The target is the nitrate reductase molybdenum cofactor assembly chaperone from a Planctomycetota bacterium.

Target sequence: MPTTMLSPHAALADLLCYPINGLAEPVAQAMASLAIACPPASERLAEFADFVAASAQHDLEELFTRTFDNVADRALEIGWHLHGETYDRGAFLVVMRGRLRDLGIAENGELPDHLSHGLLVLALEDPDKAPSLALETMLPAVVKIKAGLAKFESPYLPVLDAIECLLQTYETSDPSVKPS

Starting minibinder sequence: MIEEFLEELLEIALDKALDILDEEDYNEYSLLHRIYLLIKLTFYDFLIKYFEKIKENNDDKKDQFKDLFRNDFIRERFKKIRKFVKNEIRKRKK

Predicted starting complex, target first:
């Protein structure tokens, strides 16, 4: 059995990437990690795990492209949902690329403001800054993506529900992280 | 100049698609996704570098920057590539 367990952030980030090798292992890892860190998120993922188990590889790949590729209201880029295509998105992209570099996180082939990159940054972010990143930056984008997924009736909705649940745990973080 | 760059990007994407279509184990969705990522990453990497060089008090450059970020620009070009790739797949399957 694999002995290394990803952080809940990294495990969820893997679910947002193109499923080149399927989704069975990534969703199992996410459920295992979240069962400890955020049990309600792990329970939401069970629906997605059932869908994955019933799906052929070709169907998973088709679903990904139909759900996320070139679809504005379901795009996985945080900066798009926060700012649209504006000067402020350009500034956000620069900031995200810098944070990935400063934290030693290799870009995974998606844009710097991709939600998977946001999750990886959040996992390593300074506890004083993590609640703002989770609640003021990432969560508003996740809410918009969820609305698009619900309208499309995408099987991916539980994955975004799980991400939302994880982000919401930052509302009760240590007093040393003084959210306002 | 930006139009010329984007047309070169389209040509590169089409050439790569043709190379991949000559492989017998290609997956249509993996191909389209890789082309979409190629266009998106190349375009936004250019814009990030351009943004880093722009001074905020230059209004003419800010207006050009806004035009470069029009999201229908990439969307429309990807639609053309998708149609081309689907037609090439149909021709090759006979």

Every structure and outcome here comes from computational prediction, not from an assay.

## Variant 1

The starting design is the first template. Its loop residue Asn27 hydrogen-bonds to target Glu61. What happens to predicted binding in the N27S variant?

It likely stays put. Serine makes the same hydrogen bond, so either small polar side chain seems adequate. The template is unchanged.

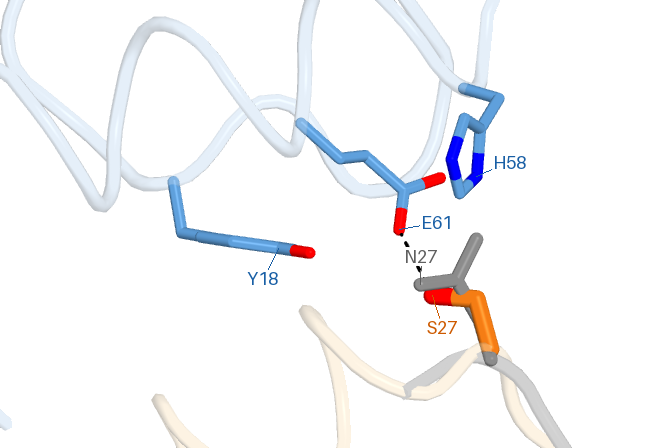
N27S near target Tyr18, His58 and Glu61, with the old side chain gray, the new one orange and target residues blue. Dashes in these pictures mark polar contacts in a single prediction; only those that persist from model to model count as bonds in the text.

## Variant 2

Binder Phe51, in helix 2, lies against target Tyr87, Gly90, Ala91 and Val94, while Phe78, in helix 4, meets target Asn70. How should F51W/F78Y rank against the template?

About level in predicted binding, so the template stays. Both new rings keep the old contacts, and Trp51 adds a hydrogen bond to the target's Tyr87 backbone. These sites apparently have room for larger aromatics.

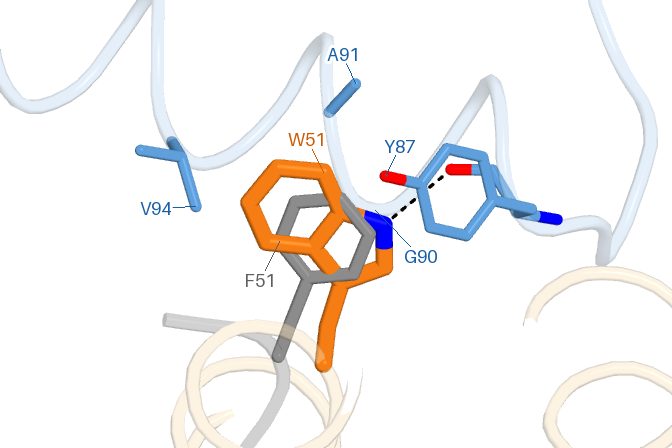
F51W with target Tyr87, Gly90, Ala91 and Val94.

## Variant 3

Binder Tyr36 touches target Asp69 and Asn70, hydrogen-bonding to the latter's backbone. Binder Phe69, in helix 3, contacts target Glu85 and Leu93, and binder Arg75 rests on Asn70. Does Y36Q/F69K/R75S raise, lower or preserve binding?

It is predicted to lower it and is dropped. Gln36 reaches only target Asp69, Lys69 only Thr86, and Ser75 nothing consistently. Losing two rings may cost packing, but no mutation can be singled out.

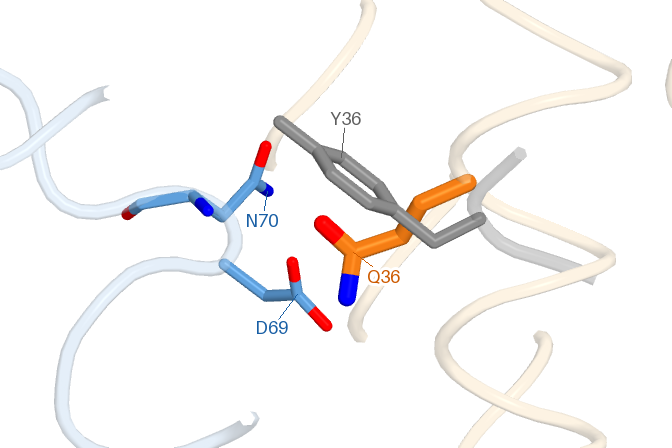
Y36Q with target Asp69 and Asn70.

## Variant 4

What consequence does R75Y have, replacing only the helix 4 arginine that rests on target Asn70?

Predicted binding is essentially unchanged, and the template stays. Tyr75 finds no lasting contact. Binder Phe78 also leaves Asn70 while binder Arg82 moves onto it, a reshuffle that may offset the losses.

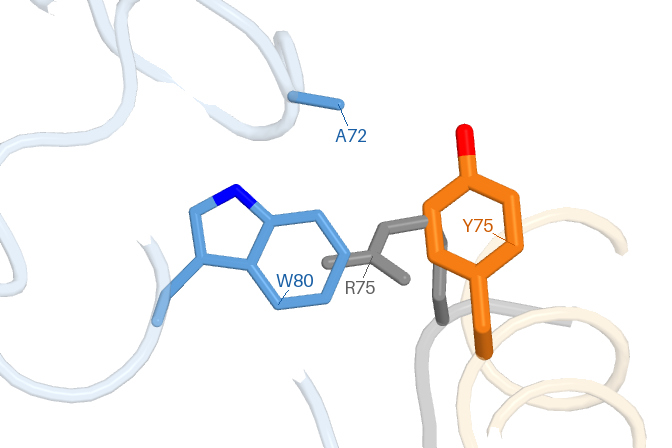
R75Y with target Ala72 and Trp80, the old binder superimposed on the new pose.

## Variant 5

Binder Tyr44, in helix 2, hydrogen-bonds to target Glu85 and Arg89 and packs against both, as well as Leu93 and Leu111. What happens to binding in Y44I?

It likely falls sharply, and the variant is discarded. The complex cannot be placed reliably, so its contacts are unknown. Tyrosine probably suits this mixed site by offering a ring to the leucines and a hydroxyl to the charged pair. Isoleucine has neither.

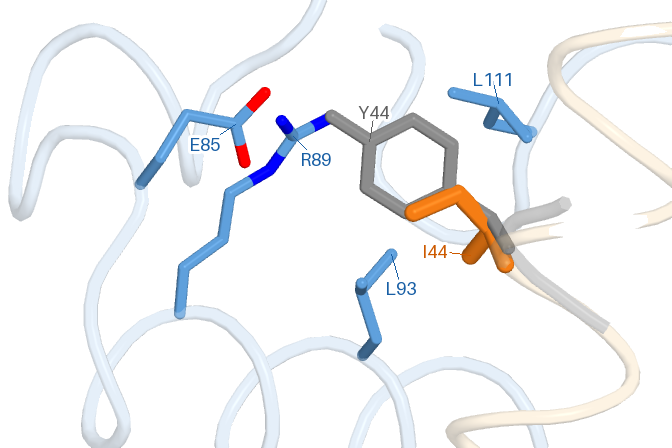
Y44I with target Glu85, Arg89, Leu93 and Leu111.

## Variant 6

Binder Ser30 touches target Tyr18 and forms a backbone hydrogen bond with it. Binder Leu37 lies on target Glu110, and binder Arg82 grazes Asn70. How should S30G/L37I/R82Q rank?

Level with the template in predicted binding, so it is not adopted. Gly30 keeps the backbone bond, which needs no side chain, and Ile37 stays on Glu110. Gln82 gains a hydrogen bond to Asn70 while binder Tyr36 loses one, so gains and losses may cancel.

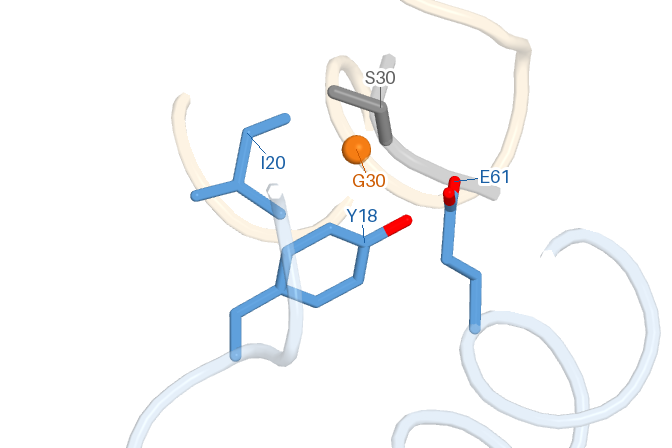
S30G with target Tyr18, Ile20 and Glu61.

## Variant 7

Consider Y36F, which removes the hydroxyl from the helix 2 tyrosine that contacts target Asp69 and hydrogen-bonds to the Asn70 backbone. Does it raise, lower or preserve binding?

It raises predicted binding and becomes the template. Phe36 only brushes Asn70, and binder Lys40 loses its salt bridges to target Glu77 and Glu110. Meanwhile binder Tyr29, Phe69 and Ile74 gain contact with target Thr65, Tyr87 and Glu85, respectively. The local contacts do not explain the gain, though the binder may settle better overall.

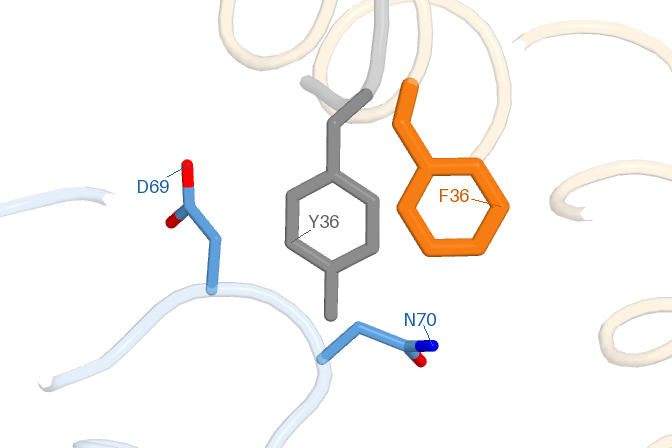
Y36F with target Asp69 and Asn70.

## Variant 8

Binder Leu37, in helix 2, lies against target Glu110, and binder Phe65, in helix 3, against target Tyr87. What consequence does L37Q/F65L have?

Predicted binding becomes much stronger, and this is the new template. Gln37 hydrogen-bonds to Glu110 and the target's Gly109 backbone, while Leu65 keeps the Tyr87 contact. An amide plausibly suits this polar loop better than leucine, although neither mutation is tested alone.

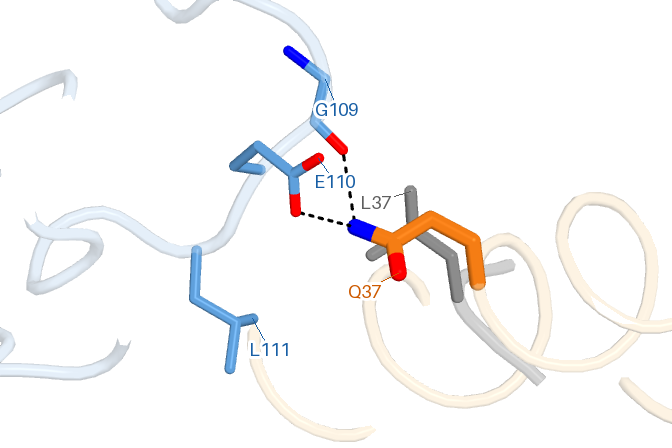
L37Q with target Gly109, Glu110 and Leu111.

## Variant 9

Binder Phe69 now sits against target Glu85, Thr86 and Tyr87, while binder Arg75 has no persistent partner. What happens to binding in F69Y/R75Y?

It likely goes down, so the template stays. Tyr69 touches the same three residues and Tyr75 remains unengaged. The contacts offer no explanation.

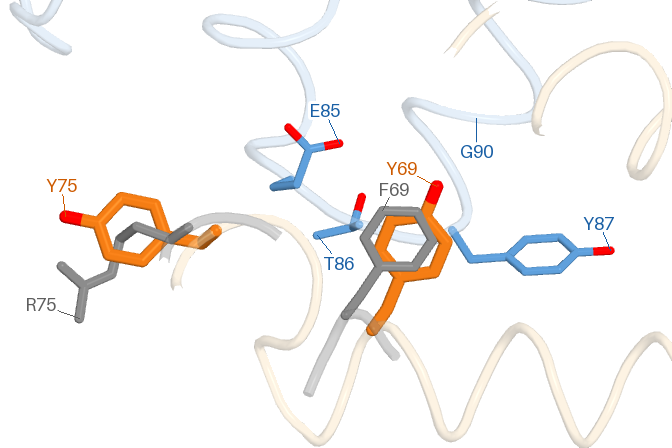
F69Y/R75Y with target Glu85, Thr86, Tyr87 and Gly90.

## Variant 10

In helix 2, binder Tyr29 contacts target Glu61 and hydrogen-bonds to Glu62, binder Asp45 forms a salt bridge with Arg97, and binder Phe51 covers Tyr87, Gly90, Ala91 and Val94. How should Y29R/D45T/F51V rank?

Far below the template in predicted binding, and it is dropped. Arg29 gains a salt bridge to Glu62, but Thr45 makes only a hydrogen bond to Arg97, and Val51 scarcely reaches Tyr87. Binder Leu41 and Ile48 also lose packing. The lost ring at 51 and charge at 45 are both plausible causes.

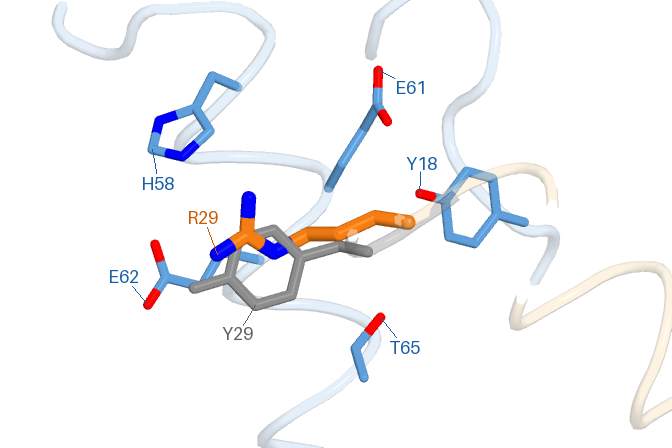
Y29R with target Tyr18, His58, Glu61, Glu62 and Thr65.

## Variant 11

Consider Y29S/F51Y, which changes the binder's tyrosine on target Glu61 and Glu62 and its phenylalanine on the patch from Tyr87 to Val94. Does it raise, lower or preserve binding?

It is predicted to preserve it, and the template stays. Ser29 touches only Glu61, while Tyr51 keeps its packing and adds a hydrogen bond to the Tyr87 backbone. Either both mutations matter little or they offset each other.

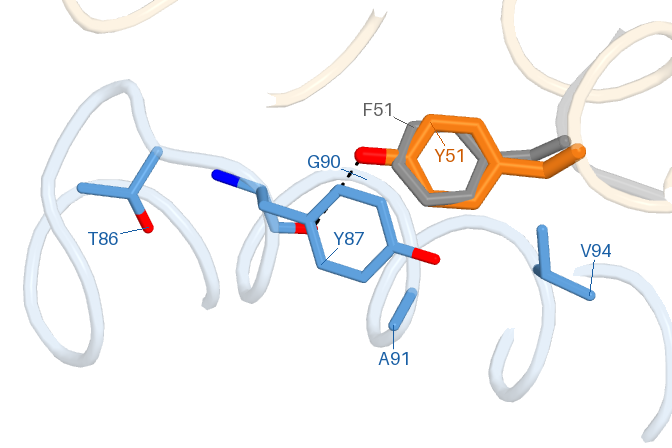
F51Y with target Thr86, Tyr87, Gly90, Ala91 and Val94.

## Variant 12

Binder His33 touches target Tyr18 and hydrogen-bonds to target Asp69. Binder Phe36 rests on Asn70, and binder Phe69 on Glu85, Thr86 and Tyr87. What consequence does H33F/F36W/F69H have?

Predicted binding becomes much weaker, so none is kept. Phe33 meets target Tyr18 and Phe64 but cannot make the hydrogen bond, and Trp36 shifts to target Asp69. His69 retains only Thr86, bonding to its backbone, while binder Phe51 slips off Ala91 and Val94. Any of the three mutations could contribute.

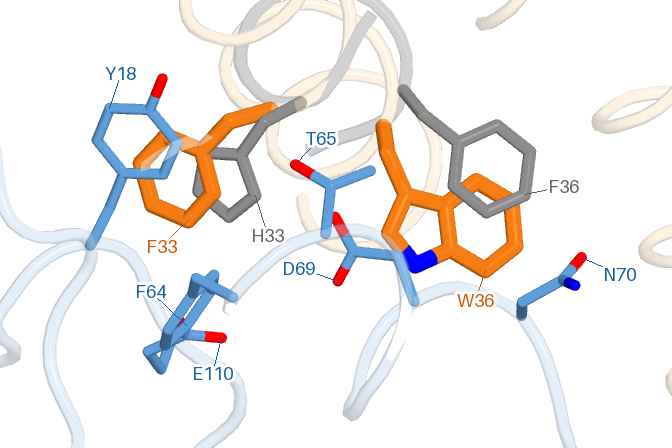
H33F/F36W with target Tyr18, Phe64, Thr65, Asp69, Asn70 and Glu110.

## Variant 13

Binder Phe69 spans the target loop from Glu85 to Tyr87, and binder Arg82, in helix 4, contacts Asn70. What happens to binding in F69A/R82Y?

It likely drops steeply, and the template stays. Tyr82 touches target Asp69 and Asn70, but Ala69 reaches only Thr86. Binder Phe51 again loses Ala91 and Val94, suggesting that a large ring at binder position 69 helps seat it, though R82Y may share the blame.

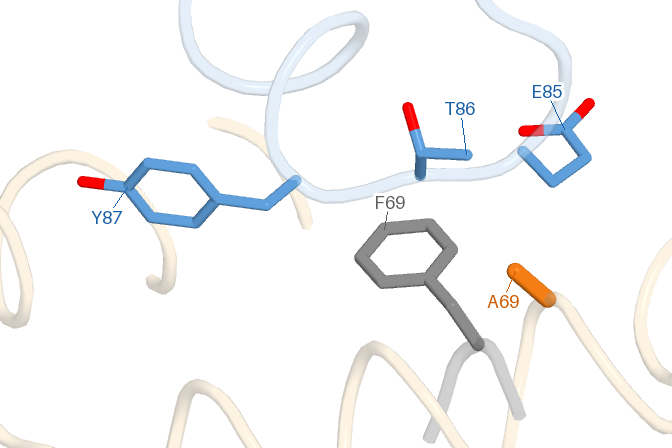
F69A with target Glu85, Thr86 and Tyr87.

## Variant 14

Binder Gln37 hydrogen-bonds to target Gly109 and Glu110, binder Phe51 covers the patch around Gly90, and binder Arg82 touches Asn70. How should Q37R/F51I/R82G rank?

Below the template in predicted binding, so it is set aside. Arg37 lies against the loop without either hydrogen bond and, despite its charge, forms no salt bridge with Glu110. Ile51 misses target Ala91, and Gly82 loses steady contact. Each loss could play a part.

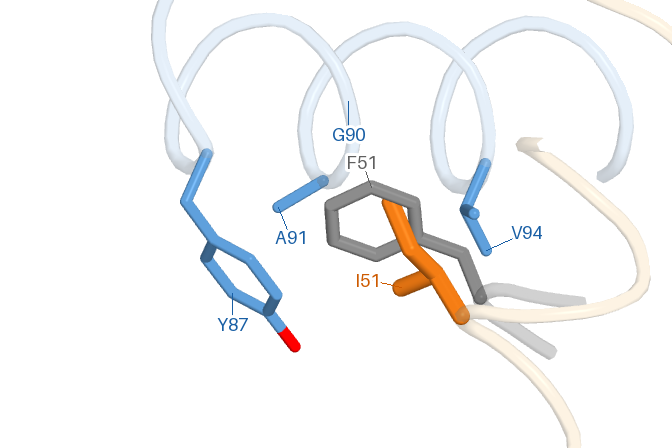
F51I with target Tyr87, Gly90, Ala91 and Val94.

## Variant 15

Consider R75Y alone on the current template, where binder Arg75 has no regular contact with the target. Does it raise, lower or preserve binding?

It lowers predicted binding and is not kept. Tyr75 finds no partner either, but binder Phe36 loses target Asn70, so the effect may be indirect. The same mutation is neutral on the starting design, showing that context matters. It could also account for the decline in variant 9.

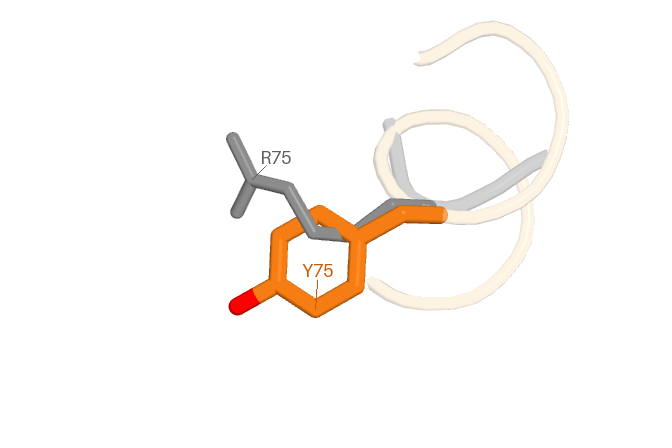
R75Y, with no target residue close enough to be drawn.

## Variant 16

Binder Leu32, in helix 2, grazes target Thr65. Binder Phe51 covers Tyr87, Gly90, Ala91 and Val94, and binder Phe69 lies along Glu85, Thr86 and Tyr87. What consequence does L32Q/F51Y/F69Y have?

Predicted binding becomes stronger, and the variant takes over as template. Gln32 lightly touches Thr65 and Asn70, both tyrosines keep their packing, and Tyr51 hydrogen-bonds to the Tyr87 backbone. That bond may help, but it also appears in neutral variants 2 and 11, so credit belongs to the combination.

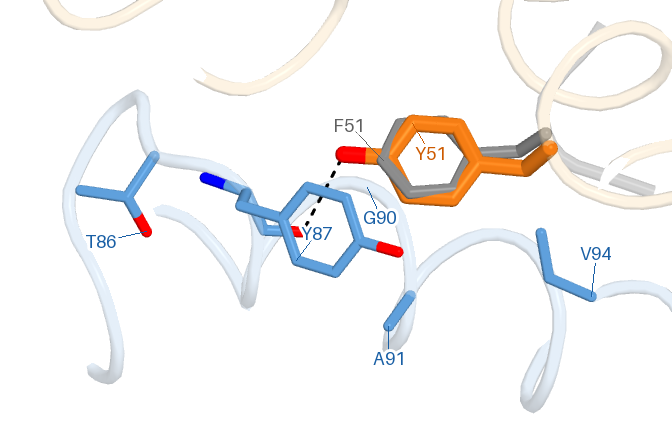
F51Y with target Thr86, Tyr87, Gly90, Ala91 and Val94.

## What the predictions favor

The best design is variant 16, carrying L32Q/Y36F/L37Q/F51Y/F65L/F69Y. It has a confidently modelled interface and far better predicted binding than the start.

Final sequence: MIEEFLEELLEIALDKALDILDEEDYNEYSLQHRIFQLIKLTFYDFLIKYYEKIKENNDDKKDQLKDLYRNDFIRERFKKIRKFVKNEIRKRKK

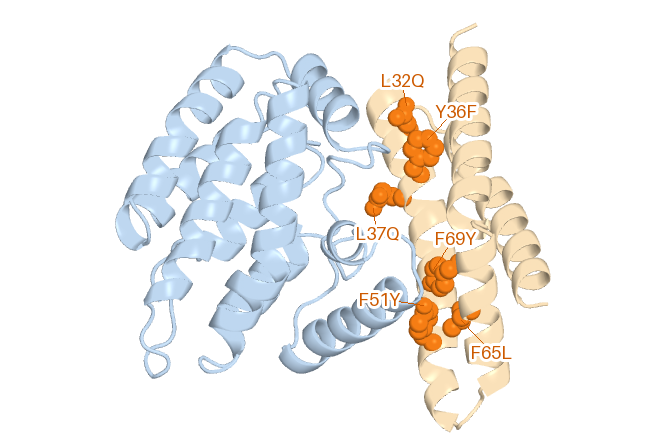
The final complex, with the target pale blue, the binder pale orange and side chains that differ from the start as orange spheres.

Binder helix 2 carries most of the interface. The predictions favor tyrosine at 44, bridging the target's charged Glu85 and Arg89 and its hydrophobic Leu93 and Leu111, and phenylalanine over tyrosine at 36. Evidence from combined mutations supports glutamine at 37 for the target's Gly109–Glu110 loop, an aromatic at 51 over Gly90, Ala91 and Val94, and phenylalanine or tyrosine at 69 along Glu85 to Tyr87. It also favors keeping binder His33 and Asp45 paired with target Asp69 and Arg97.

Binder positions 27, 30 and 78 tolerate the modest changes tried. The predictions argue against isoleucine at 44, tyrosine at 75 in the improved binder and, less directly, replacing the ring at 51 with a branched aliphatic or the one at 69 with alanine, histidine or lysine.